# Fitting a nanobody to a DUF3060 protein

Exposed backbone, hydrophobic side chains and charged groups lay close together at this site on the DUF3060 domain-containing protein of Streptomyces tanashiensis. A binder had to cover the greasy surfaces while giving partners to the polar groups it shielded from water. All structures and binding effects here were computed, not measured, and may be mistaken.

Target: MAVDASRLTHTCAAADSVKVTAESAKVTLLGACASVVVEGLNNRLWVTATKVLEFTLFSEDNVAFCRSFPDDVTVMGLRNLPIACRER

Starting nanobody: EVQVVESGGGLVQPGGSLRLSCAASGFTLDSVRRNIGWYRQAPGNQHERVAIIGGDGSTGYPDSVKGRFTISRDNAKNTGYLQMNSLKSEDTAVYYCATWETVKYRPPPEYWGQGTQVTVSS

Modelled complex:
């Protein structure tokens, strides 16, 4: 059986908090979220805007692409890679 | 130099117990940002997380070991532990201790031990 990568799209309102617990999913977050918390494994996330981006202790091997800079990015778990999520 | 060294592996029969130790040197484990994980790799290159403990004491386990394995840390002795009970042949692997800090904006540096062999066989 081939493992099918889930594709999820969510449009945030300004107060939305999103928690990603999936495995091997491709997640697109449109709009501006209040927070995005990644707890799952091997996910790929495209984040338009969020104030807070957190990779929890239990998360591993996730990649998040930020279109705009969060106010705060915390990386607790191993091999979680926030790309373009901070000012150079 | 930051270093961790595993010990406590060996040969046990199914149903037996082992306690693995992860001795840290060159840094202190006594930090709310310092995390410890135990990972295992069986022949055939199967890398699996079996326990994780954060600096705040929070813990996590996969279903394959939940209820049988317990991770702990003794910050005064600068040592992490993995108590493994009710061992099965499927638990046979090289066990690695890893440590890292919670960081902002980028993945943290990882420090890995050289591993200790655990063999569960009749």
């Amino acid at each position: 059986m081939a493992v099918d990568a889930s594709r999820l799209t969510h449009t945030c309102a300004a107060a939305d908090s999103v928690k990603v617990t999936a495995e091997s999913a491709k997640v697109t977050l449109l709009g501006a979220c209040a927070s995005v918390v990644v707890e799952g494994l091997n996910n790929r996330l495209w984040v338009t805007a969020t104030k807070v981006l957190e990779f929890t202790l239990f998360s591993e091997d996730n990649v998040a692409f930020c279109r705009s800079f969060p106010d705060d990015v915390t990386v607790m778990g191993l091999r979680n890679l926030p790309i373009a999520c901070r000012e150079r | 130099e930051v270093q961790v060294v595993e010990s406590g592996g060996g040969l046990v029969q199914p149903g037996g117990s082992l306690r693995l130790s992860c001795a840290a040197s060159g840094f202190t484990l006594d930090s709310v940002r310092r995390n410890i994980g135990w990972y295992r790799q069986a022949p055939g290159n199967q890398h699996e997380r079996v326990a994780i403990i954060g600096g705040d004491g929070s813990t996590g386990y996969p279903d394959s070991v939940k209820g049988r394995f317990t991770i702990s840390r003794d910050n005064a002795k600068n040592t992490g532990y993995l108590q493994m009970n009710s061992l099965k042949s499927e638990d046979t692997a090289v066990y690695y201790c890893a440590t890292w800090e919670t960081v902002k904006y980028r993945p943290p540096p990882e420090y890995w031990g050289q591993g200790t062999q655990v063999t569960v066989s009749s």

Residues are numbered sequentially along each chain, not by an antibody scheme. Each mutant carried one change to the current lead, initially the starting nanobody, and was compared with it.

## 1. Y105→L

In the binder's CDR3 loop, Y105 lay against target V73 and R86 and hydrogen-bonded to the backbones of D71 and V73. Leucine was predicted to weaken binding. It kept the packing but lost both bonds, a likely cause, and binder K104 stopped packing against target T74.

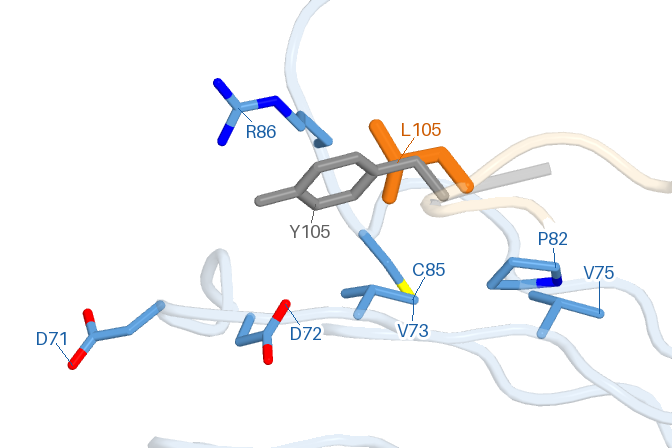
Y105→L, with the old side chain gray, the new one orange and target residues, including D71, V73 and R86, blue. Only one of the repeated predictions is pictured each time, with dashes for its possible hydrogen bonds; the text counts only contacts that most of the models share.

## 2. E110→D

E110, also in CDR3, rested against target L78. The aspartate mutant was superior by the score and became the current lead. It still touched L78, so this contact did not explain the advantage of a shorter acid.

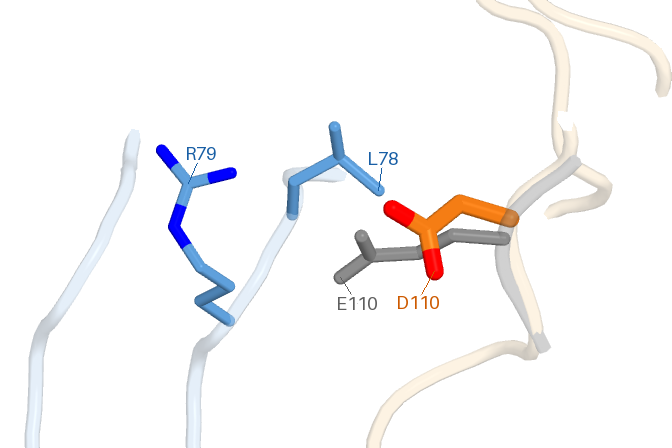
E110→D beside target L78 and R79.

## 3. Y105→R

In the current lead, binder Y105 touched target D72 as well as D71, V73 and R86. Arginine was predicted to impair binding. It kept the V73 backbone bond and reached target F69, but gave up the D71 bond and tyrosine's packing, probably a poor exchange.

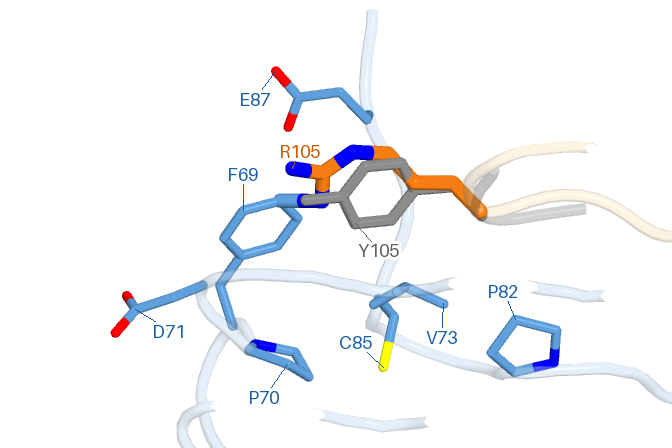
Y105→R near target F69, D71 and V73.

## 4. Y105→L

Leucine again replaced the tyrosine that contacted target D71, D72, V73 and R86, this time with D110 in the binder. By the score, the mutant was far inferior. No reliable bound structure emerged, so its contacts could not be interpreted.

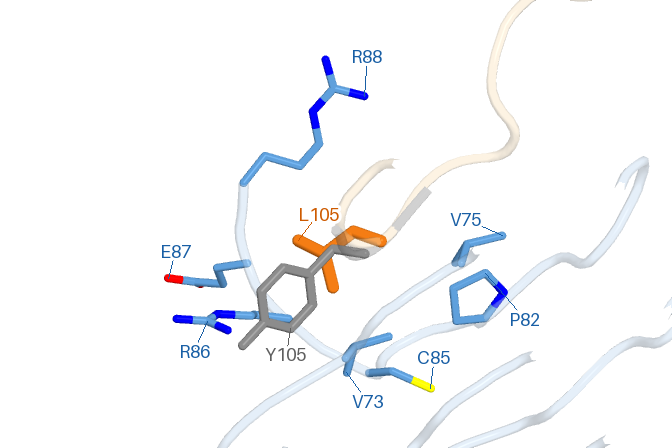
Y105→L with target V73, P82, C85 and R86.

## 5. K104→T

K104 in CDR3 formed a salt bridge with target D72, and both hydrogen-bonded to and lay along T74. Threonine was predicted to weaken binding sharply. It only grazed target V73 and T74, and binder Y105 lost contact with D72. A short, neutral side chain presumably lacked the reach and charge to replace lysine.

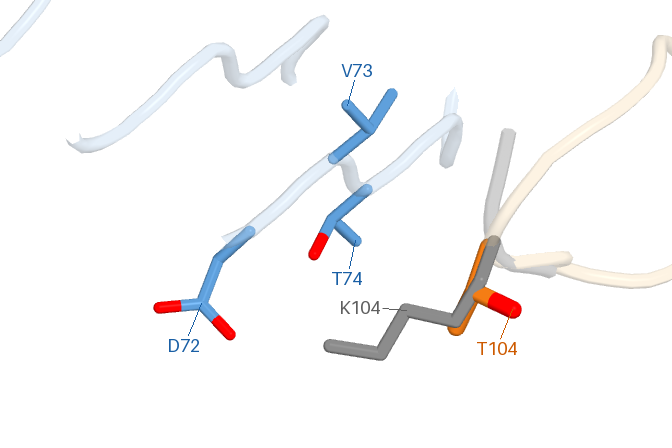
K104→T opposite target D72, V73 and T74.

## 6. V103→S

The backbone of CDR3 residue V103 hydrogen-bonded to that of target V75. Serine left predicted binding about the same and was not adopted. The bond persisted, suggesting that this position worked mainly through its main chain.

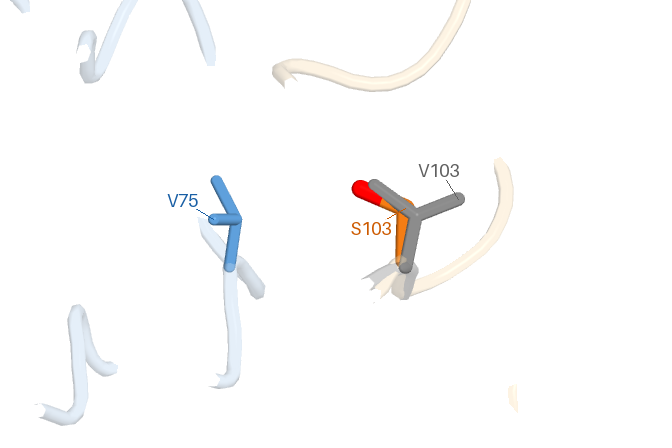
V103→S next to target V75.

## 7. W100→V

W100 in CDR3 covered target L78 and hydrogen-bonded to the M76 backbone. The change was predicted to impair binding severely. The mutant could not be placed on the target with confidence, but valine has neither tryptophan's broad ring nor its side-chain hydrogen-bond donor, and either loss could have mattered.

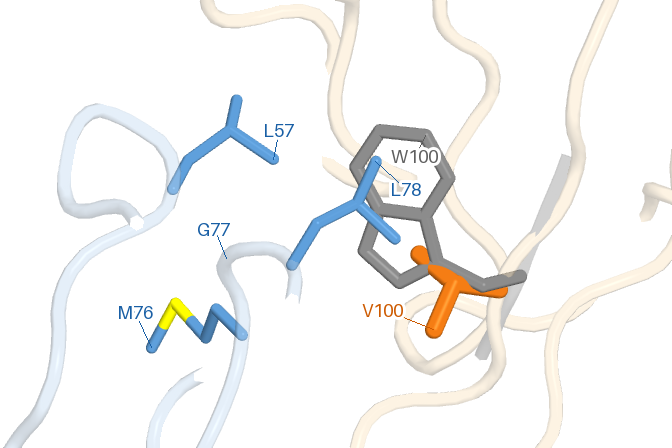
W100→V among target L57, M76, G77 and L78.

## 8. K104→Y

Tyrosine replaced the binder lysine that paired with target D72 and T74. This mutant was far inferior by the score. The ring lay against T74, but the salt bridge and hydrogen bond were gone. Together with threonine, it suggested that packing could not substitute for lysine's charged tip.

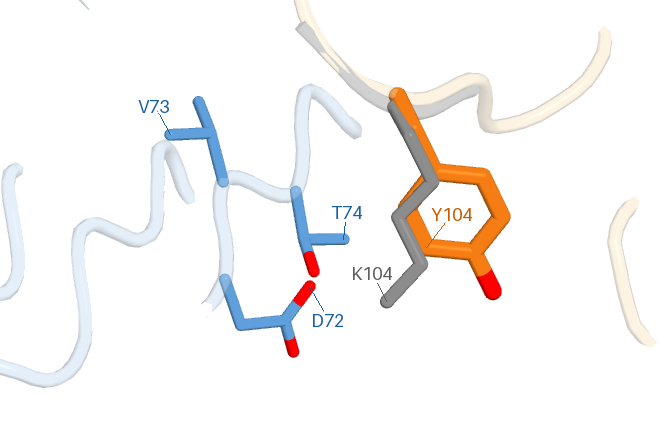
K104→Y alongside target D72, V73 and T74.

## 9. Y105→H

Histidine put a smaller ring where binder Y105 met target D71, D72, V73 and R86. Binding was predicted to weaken greatly. The V73 backbone bond and packing against V73 and R86 survived, while the D71 bond and D72 contact vanished. Tyrosine's length and hydroxyl therefore seemed to matter beyond its aromatic character.

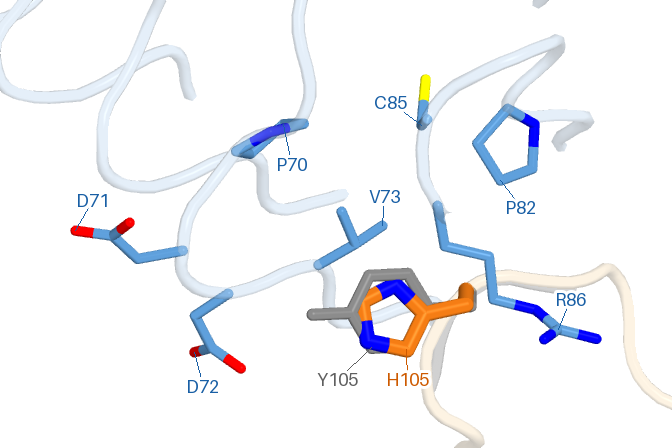
Y105→H near target D71, D72, V73 and R86.

## 10. D110→H

Binder D110 sat against target L78. Histidine there was inferior by the score, although it maintained that contact and binder P108 gained one with target V75. Losing a negative charge near target R79 may have contributed, though no salt bridge had been modelled.

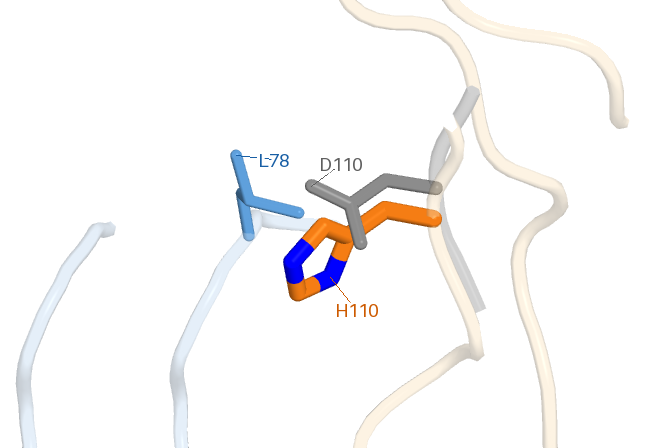
D110→H beside target L78.

## 11. G54→A

G54 in CDR2 lay at the fringe of target L57. Adding a methyl group was predicted to impair binding. Alanine remained just as peripheral, and binder Y105 gained contact with target C85. The contacts offered no explanation; perhaps the loop benefited from glycine's backbone freedom.

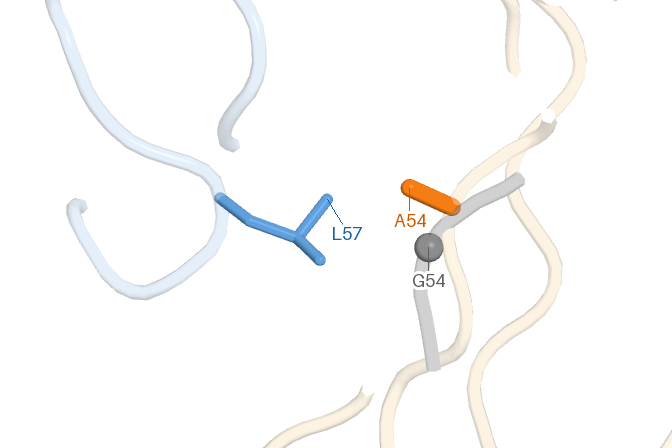
G54→A near target L57.

## 12. N35→D

N35 in CDR1 leaned on target L57. Aspartate, similar in shape but charged, was far inferior by the score. The binding arrangement became uncertain. Plausible costs were placing a charge beside leucine and losing the amide's hydrogen-bond donor.

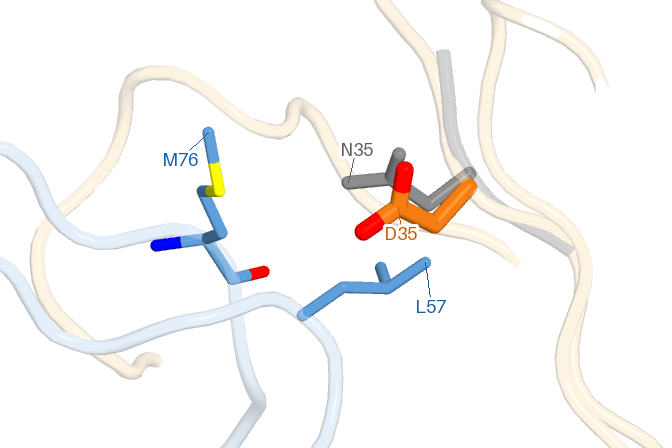
N35→D, overlaid on the earlier design's pose, with target L57 and M76.

## 13. D110→I

Isoleucine put a hydrophobic side chain where binder D110 met target L78. It was predicted to weaken binding. The L78 contact remained, binder Y105 reached target C85, and binder Y39 stopped packing against target E60. All four residues tried here touched L78, so aspartate's advantage may have come from combining small size with negative charge.

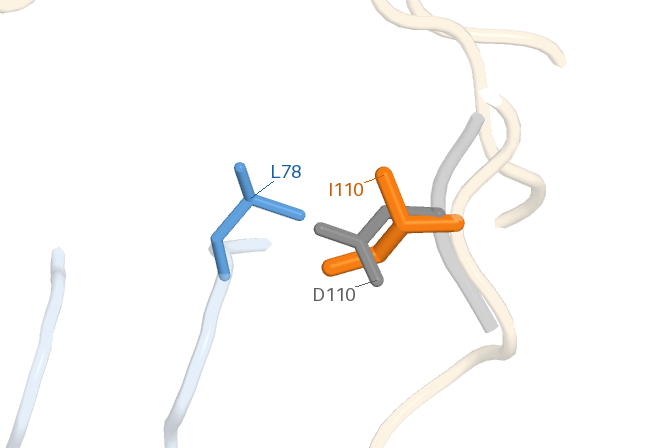
D110→I next to target L78.

## 14. P107→A

P107 in CDR3 rested on target L81. Alanine was predicted to improve binding, and this mutant, retaining D110, became the current lead. A107 only brushed target N80, L81 and P82, but elsewhere binder N35 gained a hydrogen bond to the target M76 backbone, P108 met target V75, and W112 regained contact with target L78.

Removing proline's constraint may have let the interface settle. A close approach of like charges, binder R106 and target R86, also disappeared, but that had happened in several inferior mutants too.

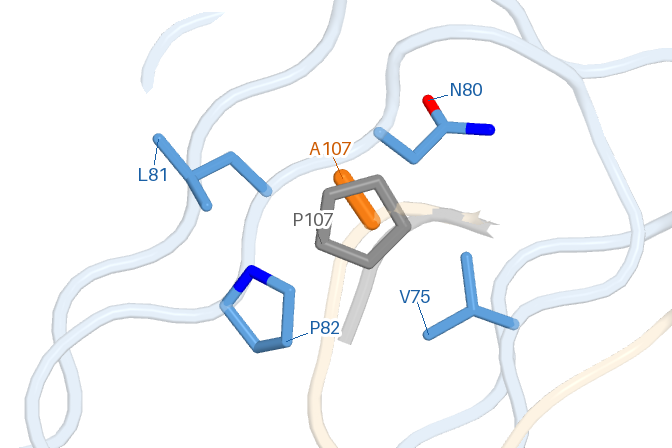
P107→A with target V75, N80, L81 and P82.

## 15. Y105→V

Binder Y105 now nestled against target D72, V73, C85 and R86, with both hydrogen bonds intact. Valine was predicted to impair binding heavily, and gave no dependable model of the complex. Like the other replacements, it probably could not reproduce tyrosine's reach to target D71.

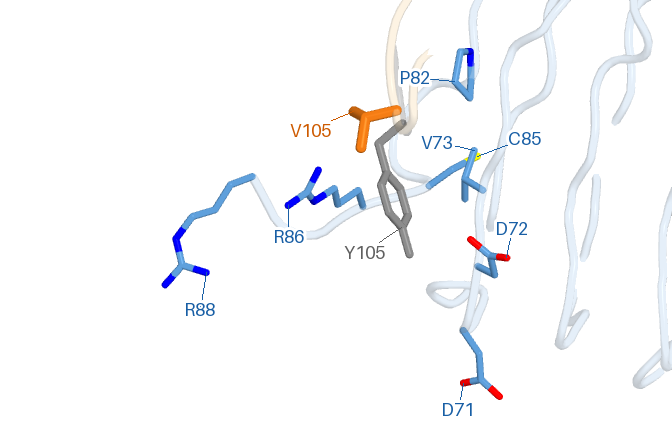
Y105→V among target D71, D72, V73, C85 and R86.

## 16. I53→V

I53 in CDR2 made only glancing contact with target L57. The valine mutant was comparable by the score, and the current lead stood. Valine was equally marginal to L57, suggesting that the extra carbon contributed little.

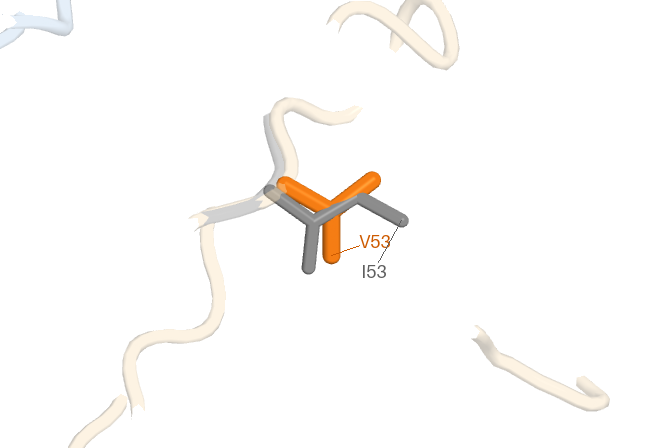
I53→V, with no target residue close enough to be drawn.

## What the predictions favored

The best design carried E110→D and P107→A. It was far superior to the start by the score, and its interface was modelled with confidence.

Final nanobody: EVQVVESGGGLVQPGGSLRLSCAASGFTLDSVRRNIGWYRQAPGNQHERVAIIGGDGSTGYPDSVKGRFTISRDNAKNTGYLQMNSLKSEDTAVYYCATWETVKYRAPPDYWGQGTQVTVSS

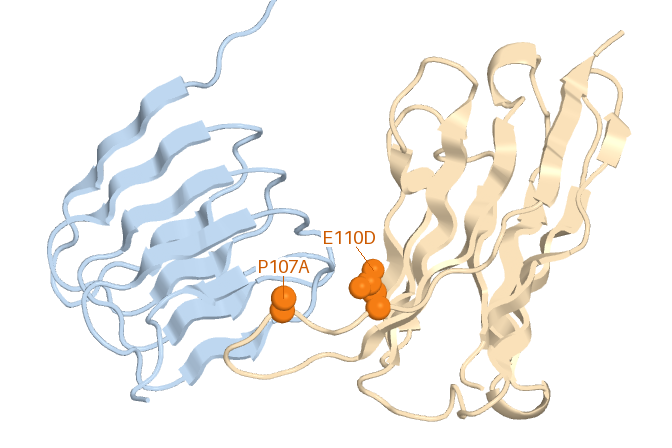
The final complex, with the target pale blue, the binder pale orange and the changed side chains, D110 and A107, as orange spheres.

The predictions favored a CDR3 that paired its backbone with target V73 and V75 and supplied three long side chains: tryptophan at 100 for target M76 and L78, lysine at 104 for target D72 and T74, and tyrosine at 105 for the target D71 backbone and nearby surface. Neutral asparagine at 35 suited target L57 and M76. Binder Y39, R49 and I52 together engaged target L57, F58, E60 and L78, while T102 met M76 and W112 met L78, although none of these binder residues was varied.

The predicted gains came from smaller residues beside this core, aspartate at 110 and alanine at 107, while serine at 103 and valine at 53 were tolerated. The predictions argued against replacing the three long side chains, putting an acid at 35, enlarging G54, or trading the short acid at 110 for histidine or isoleucine.